# Side-chain changes in an antibody Fv directed at a hemerythrin-like protein

A largely helical surface that mixes nonpolar patches with charged side chains poses two chemical problems. A binder must cover the patches closely, and it must offer partners to the polar groups that it shields from water. Here the surface belonged to a hemerythrin-like domain-containing protein from Pseudoduganella, and the binder was an antibody Fv.

Target sequence, possibly one domain of the protein: MEQQCLPADMVLGEPTLDTAHGKTFAALVNTLALPEDQFMAAYGDVVDGIETDFRYEEQLMESFQCPDAALHRAQHARMLAGLHHAESALMQGDADPAHRALRALVDWLPFHIVTQDRHLLRMVRQGNGAAPVPAY

Starting design: VH: EVQLVESGGGLVQPGGSLRLSCAASGFTDIFQYDHWVRQAPGKGLEWVASIYPFLGGIYYADSVKGRFTISADTSKNTAYLQMNSLRAEDTAVYYCARDKSSHYFAYWGQGTLVTVSS VL: DIQMTQSPSSLSASVGDRVTITCRASQSVYQFLAWYQQKPGKAPKLLIYSASRLQSGVPSRFSGSRSGTDFTLTISSLQPEDFATYYCQQLLSSPYTFGQGTKVEIK

Co-folded model of the target and the binder:
């Protein structure tokens, strides 16, 4: 698979989050490039990775008692609902919704990072200083 | 099969307003984008605006920011382009477009002409 | 903003010729590039998506390729119905810019 660099507008300057975001971006771009006979399994792997990343962020918000957690969780829930809906179509042999869903994630990720993950990082740093965020 | 029909074009004076509609038929899902692309007479294609209702994404070309507003009514499967403070350089055929599977503009309407002239 | 520089702006060729049109992105757009054909008075038609994938119903004489930020549309054997203007478009991020277009005239 082609390695993809994290776009500059997605860099927060925190190694744990930037590494996770970079892995997610690369997975999206690479999966969208796969032949159709490889796409179904790779889609499932991307969804699993997204769920893991969202769970980590939500656990971080809980640990630091972030007051804005509801909006952040709502963004996660809406995206996951869409990914699962598209996965259902994929399992029935229609890959079009899944391609659109992954493409939508490519568009969504910079917005989510700049609005919600940057805010989460600010709240974590207020409670934890300049120390790196916990590892996954 | 997706079919797109634009409407609302016409002749308008500078400073005037028009509202374009793009009625879509056929299959849609929650990740559907709606796009507007324009083409001035004898010129190339210019992307104008896109909307992604599911995640609230709204995007404009710099040439139309503050004057044009894209919106969508997902229950009617219809996108809109409200064009205000129109200028002569907005004269163009306006197309709406949607993707099929790979997020590329696979479906296009036939276009609606907007002429801005005194 | 990502600039798409398309060349040539026009060309003339004979039926049967191999035609190559190029498009350069000012930064990486990965595979998120499309090619369109437009005939006079008609809406654009998608030819190539994801840089190199042929859209359904498009003749196999059309192909696309990518080398870094350089993208190429090739018509292996030009036909009379291929008289048209061709556009590339990047679809990585807004503004979703088009190239300037290449007008292909058949002698």
């Amino acid at each position: 698979m082609e390695q993809q660099c994290l776009p500059a507008d997605m860099v927060l300057g925190e190694p744990t989050l930037d590494t996770a975001h970079g892995k997610t971006f690369a997975a999206l771009v690479n999966t969208l490039a796969l032949p159709e006979d490889q796409f179904m399994a790779a889609y499932g792997d991307v969804v699993d990775g997204i769920e893991t990343d969202f769970r980590y962020e939500e656990q971080l918000m809980e640990s630091f008692q972030c007051p804005d957690a509801a909006l952040h969780r709502a963004q996660h829930a809406r995206m996951l609902a869409g990914l699962h809906h598209a996965e259902s179509a994929l399992m029935q042999g229609d890959a079009d919704p899944a391609h659109r869903a992954l493409r939508a994630l490519v568009d969504w990720l910079p917005f989510h990072i700049v609005t919600q993950d940057r805010h989460l990082l600010r709240m974590v740093r207020q409670g934890n200083g300049a120390a790196p965020v916990p590892a996954y | 099969e997706v079919q797109l029909v634009e409407s609302g074009g016409g002749l308008v004076q500078p400073g005037g307003s028009l509202r374009l509609s793009c009625a879509a038929s056929g299959f849609t899902d929650i990740f559907q984008y709606d796009h507007w692309v324009r083409q001035a007479p004898g010129k190339g294609l210019e992307w104008v605006a896109s909307i992604y209702p599911f995640l609230g994404g709204i995007y404009y070309a710099d040439s139309v920011k503050g004057r044009f507003t894209i919106s969508a009514d997902t229950s009617k499967n219809t996108a809109y382009l409200q064009m205000n403070s129109l200028r002569a350089e907005d004269t163009a055929v306006y197309y709406c477009a949607r993707d099929k599977s790979s997020h590329y503009f696979a479906y296009w309407g036939q276009g609606t002409l907007v002429t801005v002239s005194s | 903003d990502i600039q798409m520089t398309q060349s040539p702006s026009s060309l003339s060729a004979s039926v049967g010729d191999r035609v190559t049109i190029t498009c350069r992105a000012s930064q990486s757009v990965y595979q998120f590039l499309a090619w369109y054909q437009q005939k006079p008075g008609k809406a654009p038609k998608l030819l190539i998506y994801s840089a190199s994938r042929l859209q359904s119903g498009v003749p196999s004489r059309f192909s696309g390729s990518r080398s870094g930020t350089d993208f190429t549309l090739t018509i292996s054997s030009l036909q009379p119905e291929d008289f048209a203007t061709y556009y590339c478009q990047q679809l990585l991020s807004s503004p979703y810019t088009f190239g300037q277009g290449t007008k292909v005239e058949i002698k």

All structures and outcomes were computed, and none was tested by experiment. The prefixes H: and L: mark the binder's heavy and light chains, and unprefixed residues belong to the target. Numbering is sequential along each chain and follows no antibody scheme.

## 1. H:Tyr33Leu

H:Tyr33Leu, in CDR-H1, ranked higher than the starting design and became the running best. The tyrosine had hydrogen-bonded to Asp107, which leucine only grazed, and H:Tyr52 took over as the carboxylate's partner. The smaller residue may have allowed that exchange. Other contacts disappeared, however, including the salt bridge from H:Lys100 to Asp96, so the gain was only partly explained.

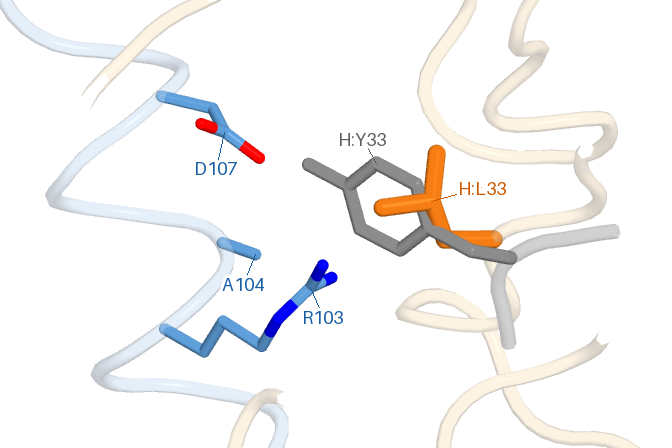
H:Tyr33Leu near Arg103, Ala104 and Asp107, with the old side chain in gray, the new one in orange and target residues in blue. In every panel, a dashed line is a polar contact in that particular model; the text goes by what most predictions agree on, which may be fewer bonds.

## 2. H:Phe31Asn

The CDR-H1 change H:Phe31Asn gave a far poorer predicted binder and was discarded. Phenylalanine had covered a mostly nonpolar helical patch formed by Met79, Gly82, Leu83, Arg100, Ala101 and Ala104. With asparagine, the Fv could not be placed reliably. A short, polar amide was probably ill suited to burial against this surface.

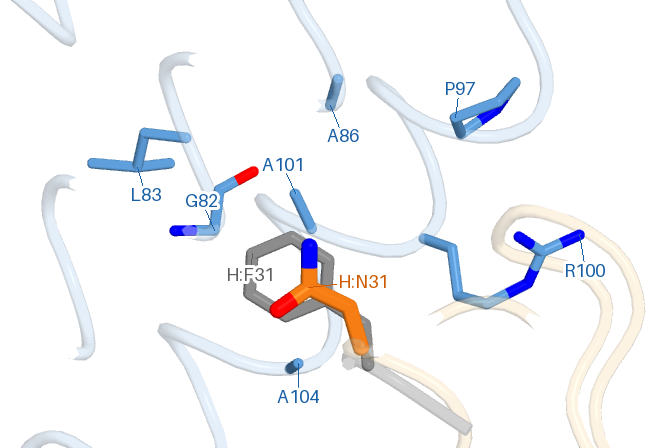
H:Phe31Asn among Gly82, Leu83, Arg100, Ala101 and Ala104.

## 3. H:Leu55Asp and H:Ser101His

Combining H:Leu55Asp in CDR-H2 with H:Ser101His in CDR-H3 was computed to be strongly unfavorable, and neither was kept. The leucine had rested on Met79 and the serine on Asp96, but the variant yielded no trustworthy complex. A charge beside methionine or a bulky ring in place of serine could each have been costly, and their effects were not separated.

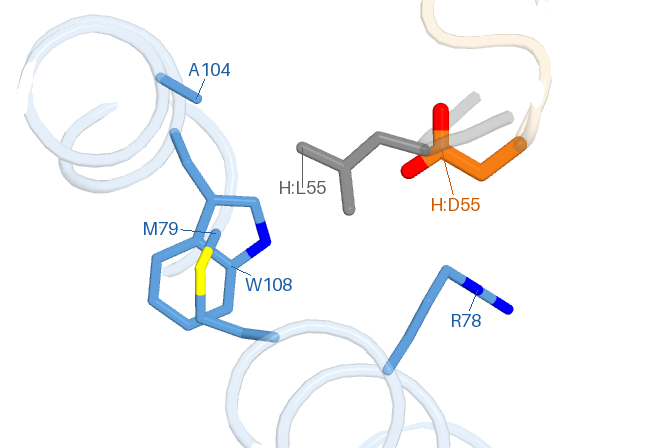
H:Leu55Asp superimposed on the earlier design's pose, near Arg78, Met79 and Trp108.

## 4. H:Phe31Leu and L:Gln31Tyr

With H:Phe31Leu in CDR-H1 and L:Gln31Tyr in CDR-L1, the Fv was more likely to bind, by the model, and both were carried forward. Leucine covered less than phenylalanine, touching Gly82 and Ala101, but unlike asparagine it kept the position nonpolar. Tyrosine preserved glutamine's hydrogen bond to the Val29 backbone and added packing against Val29, Leu32 and Ala33.

Elsewhere, CDR-H2 gained contacts with Arg78, Ala81 and Trp108, while L:Arg53 lost its bond to the Leu34 backbone. The new packing plausibly outweighed the losses, although neither change could be credited alone.

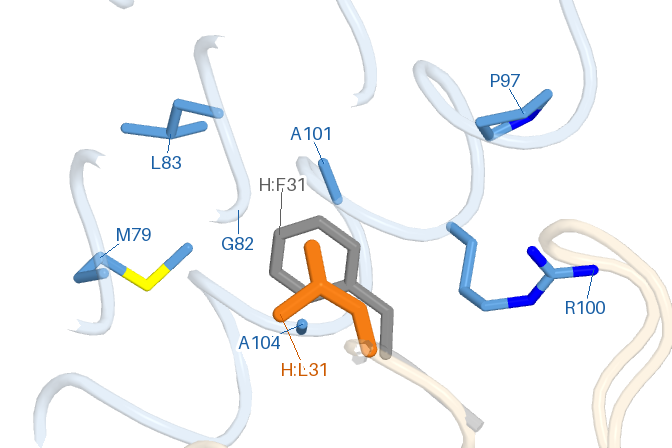
H:Phe31Leu beside Met79, Gly82, Ala101 and Ala104.

## 5. H:Tyr52Ser and H:Ser102Arg

The variant carrying H:Tyr52Ser in CDR-H2 and H:Ser102Arg in CDR-H3 ranked far lower than the running best and was dropped. H:Tyr52 had lain against Ala104 and Asp107 and hydrogen-bonded to the latter, whereas serine made no consistent contact. The arginine retained H:Ser102's packing on His99 and added hydrogen bonds to His99 and the Leu34 backbone, plus a salt bridge with Glu36.

The Fv also shifted, and CDR-H2 lost contacts with Arg78, Ala81 and Phe111. The new polar interactions apparently could not offset the missing ring and altered orientation.

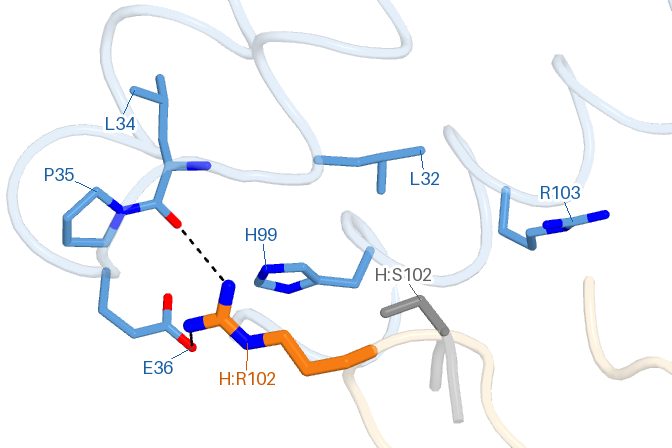
H:Ser102Arg with Leu34, Glu36 and His99.

## 6. H:Gly57Ile and L:Tyr96Trp

H:Gly57Ile in CDR-H2 and L:Tyr96Trp in CDR-L3 together produced a better predicted binder, which became the running best. Glycine had scarcely reached Phe111, while isoleucine packed against both Trp108 and Phe111, replacing contacts made by H:Leu55 and H:Tyr59. The new tryptophan gave up tyrosine's hydrogen bond to Asp107. Covering the aromatic pair with a branched hydrocarbon seemed the likelier source of the gain, but that change was not tried alone.

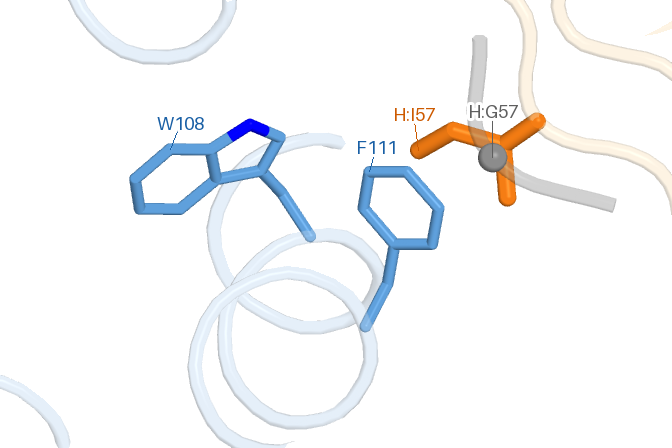
H:Gly57Ile beside Trp108 and Phe111.

## 7. H:Leu31Glu and L:Tyr30Leu

Introducing H:Leu31Glu in CDR-H1 and L:Tyr30Leu in CDR-L1 made the Fv much less likely to bind, by the model, so the running best stood. H:Leu31 had by then been touching Gly82, Arg100, Ala101 and Ala104. L:Tyr30 had spanned Glu2, Gln4, Phe25 and Val29 and hydrogen-bonded to the Cys5 backbone. No dependable arrangement emerged for the variant. Glutamate may have been too polar, as suggested for asparagine at this position, but removing the tyrosine could have mattered as much.

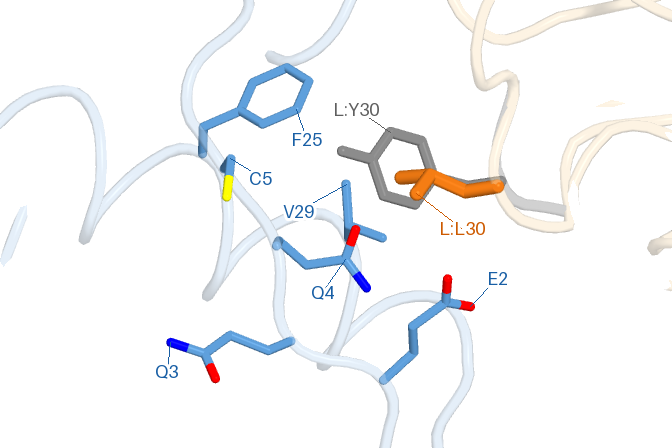
L:Tyr30Leu near Glu2, Gln4, Cys5, Phe25 and Val29.

## 8. H:Leu55Phe

On its own, H:Leu55Phe in CDR-H2 was computed to be unfavorable and was not retained. Leucine had contacted Arg78 and Met79. The ring kept Met79 but extended to Gly82, Ala101 and Ala104, while H:Leu31 lost both alanines and H:Asp29 stopped packing against Arg100. Phenylalanine thus appeared to compete for an occupied patch, at a cost that new CDR-H1 contacts with His85 and Pro97 did not repay.

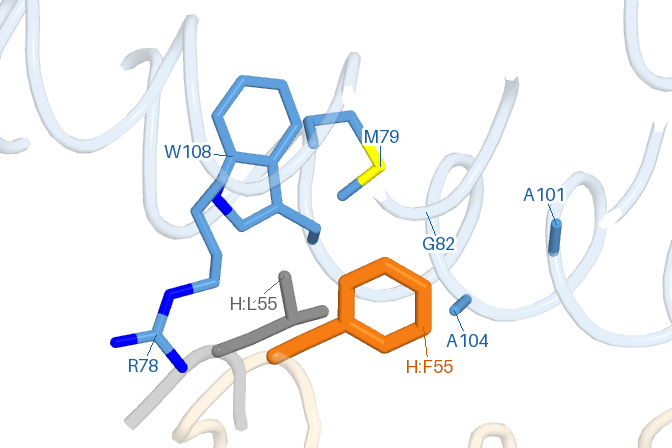
H:Leu55Phe among Arg78, Met79, Gly82, Ala101 and Ala104.

## 9. H:Leu33Arg and L:Leu92Pro

The pair H:Leu33Arg in CDR-H1 and L:Leu92Pro in CDR-L3 ranked much lower and was set aside. H:Leu33 had only brushed Asp107, whereas L:Leu92 had touched Phe25 and formed a backbone hydrogen bond to Arg103. The variant's placement was uncertain. Proline may have distorted that backbone, or the long, charged arginine may have fitted poorly.

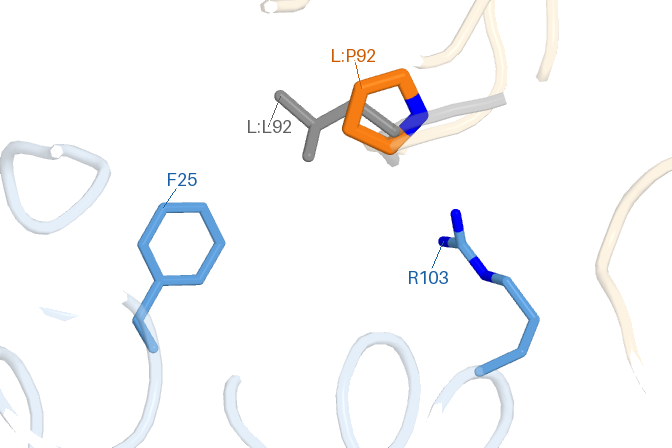
L:Leu92Pro overlaid on the earlier design's pose, with Phe25 and Arg103.

## 10. H:Tyr52His and H:Phe54Val

Two CDR-H2 changes, H:Tyr52His and H:Phe54Val, yielded a much poorer predicted binder, and the running best was unchanged. The tyrosine had engaged Ala104 and Asp107. The phenylalanine had lain against Arg78 and Ala81, with its backbone hydrogen-bonded to Arg78. The model found no convincing complex for the variant, perhaps because the smaller side chains could not span the same distances.

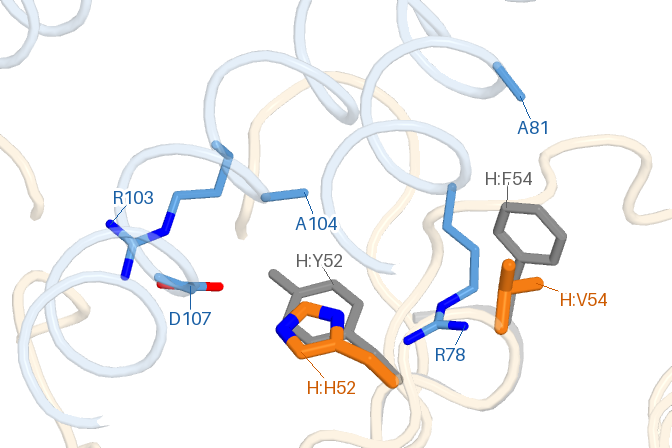
H:Tyr52His and H:Phe54Val with Arg78, Ala81, Ala104 and Asp107.

## 11. H:Phe54Tyr and L:Leu91Tyr

Placing tyrosines in CDR-H2 and CDR-L3, through H:Phe54Tyr and L:Leu91Tyr, was computed to be highly unfavorable, and neither was adopted. The positions kept their backbone hydrogen bonds to Arg78 and Arg103, respectively. However, H:Tyr54 lacked the Ala81 contact, and packing was lost between H:Tyr104 and Arg103 and between L:Leu92 and Phe25. Added bulk may have disturbed the fit, but with contacts also gained at Asp96, Arg100 and Trp108, the size of the drop remained unexplained.

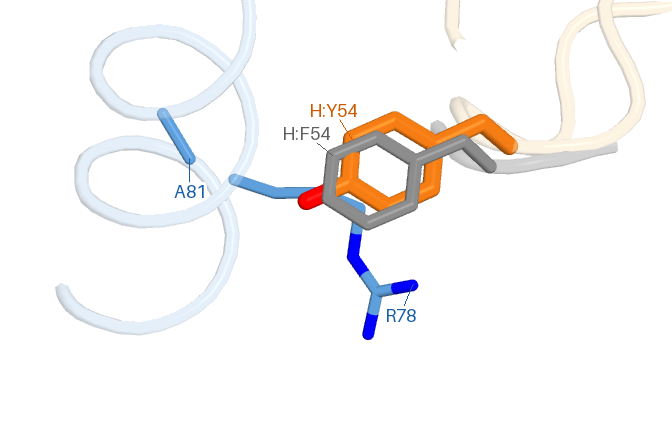
H:Phe54Tyr beside Arg78 and Ala81.

## 12. H:Leu55Met

H:Leu55Met in CDR-H2 left the Fv less likely to bind, by the model, and leucine was retained. Methionine preserved the contacts with Arg78 and Met79 and added Trp108, while H:Lys100 regained its salt bridge with Asp96. These contacts did not account for the result, although ordering a more flexible side chain may have carried a cost.

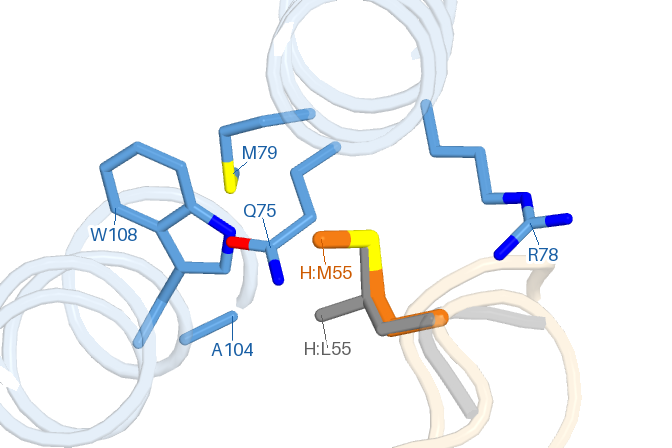
H:Leu55Met near Arg78, Met79 and Trp108.

## 13. L:Tyr31Arg

The CDR-L1 variant L:Tyr31Arg ranked far lower and was not carried forward. Tyrosine had covered Val29, Leu32 and Ala33 and hydrogen-bonded to the backbones of Val29 and Ala33. With arginine, no binding geometry was predicted with confidence. Since both glutamine and tyrosine had been accommodated, this nonpolar stretch of helix probably suited a neutral hydrogen-bond donor better than a charged one.

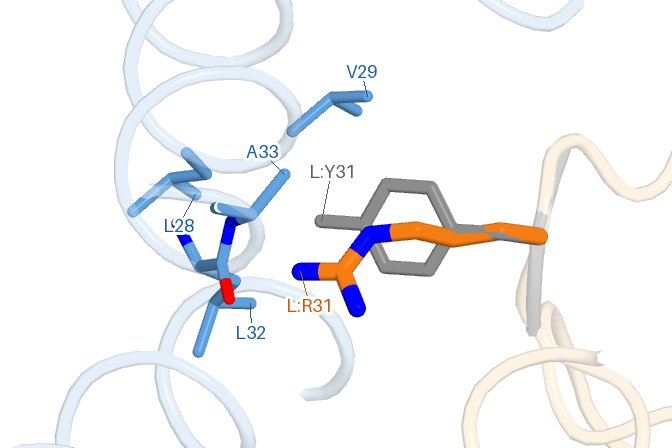
L:Tyr31Arg superimposed on the earlier design's pose, beside Leu28, Val29, Leu32 and Ala33.

## 14. H:Asp29Thr and L:Phe32Tyr

With H:Asp29Thr in CDR-H1 and L:Phe32Tyr in CDR-L1, the Fv was a far poorer predicted binder, and both were discarded. The aspartate had formed a salt bridge with Arg100, and the phenylalanine had rested on Val29 and Leu32. The variant had no well-defined position on the target. Either the loss of the charge pair or a hydroxyl forced against nonpolar residues could have been responsible.

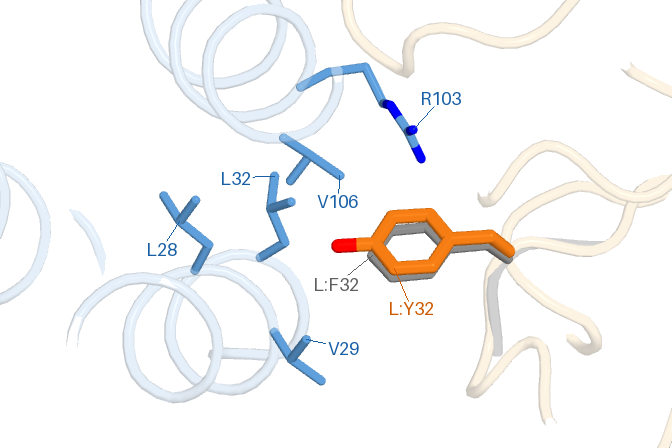
L:Phe32Tyr among Val29, Leu32, Arg103 and Val106.

## 15. H:Phe27Tyr

H:Phe27Tyr in CDR-H1 ranked about level with the running best and did not replace it. Phenylalanine had made only glancing contact with Arg100, and tyrosine did likewise with Pro97. Although H:Tyr104 gained a contact with Asp107, the changed position seemed too peripheral for a hydroxyl to matter.

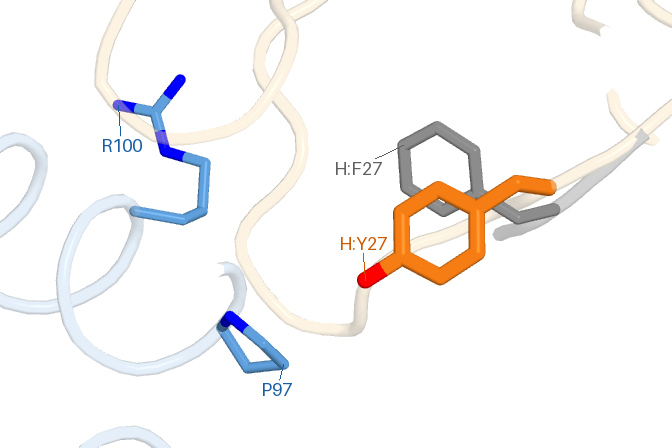
H:Phe27Tyr near Pro97 and Arg100.

## The final design and the target's preferences

Variant 6 was the best overall and ranked far higher than the start. It carried H:Phe31Leu, H:Tyr33Leu, H:Gly57Ile, L:Gln31Tyr and L:Tyr96Trp, and its interface was predicted with confidence.

Final design: VH: EVQLVESGGGLVQPGGSLRLSCAASGFTDILQLDHWVRQAPGKGLEWVASIYPFLGIIYYADSVKGRFTISADTSKNTAYLQMNSLRAEDTAVYYCARDKSSHYFAYWGQGTLVTVSS VL: DIQMTQSPSSLSASVGDRVTITCRASQSVYYFLAWYQQKPGKAPKLLIYSASRLQSGVPSRFSGSRSGTDFTLTISSLQPEDFATYYCQQLLSSPWTFGQGTKVEIK

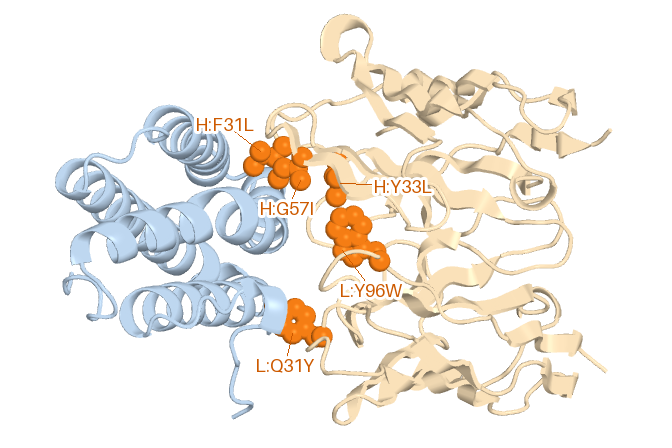
The whole final complex, with the target in pale blue, the binder in pale orange and side chains that differ from the start as orange spheres.

On the heavy chain, the predictions favored nonpolar side chains sized to their patches: H:Leu31 over Gly82, Ala101 and Ala104, H:Phe54 at Arg78 and Ala81, H:Leu55 at Met79, and H:Ile57 against Trp108 and Phe111. They also preferred H:Leu33 to tyrosine, with H:Tyr52 supplying a hydrogen bond to Asp107. On the light chain, they favored the aromatic run of L:Tyr30, L:Tyr31 and L:Phe32 around Val29, with both tyrosines bonding to the target backbone.

In the favored design, the target's charges were met by H:Asp29 and H:Asp99 at Arg100, by L:Arg66 at Glu2, and by H:Tyr104 and the backbones of L:Leu91 and L:Leu92 at Arg103. Many of these preferences rested on paired changes or on modelled contacts alone.

Single changes gave the clearest evidence of what to avoid: a small polar residue in place of H:Leu31, arginine in place of L:Tyr31, and a larger or more flexible residue in place of H:Leu55. Paired changes also argued against shrinking H:Tyr52 or putting acids on the nonpolar patches. Overall, the predictions favored well-fitted nonpolar packing flanked by polar partners, and added contacts alone did not ensure a higher rank.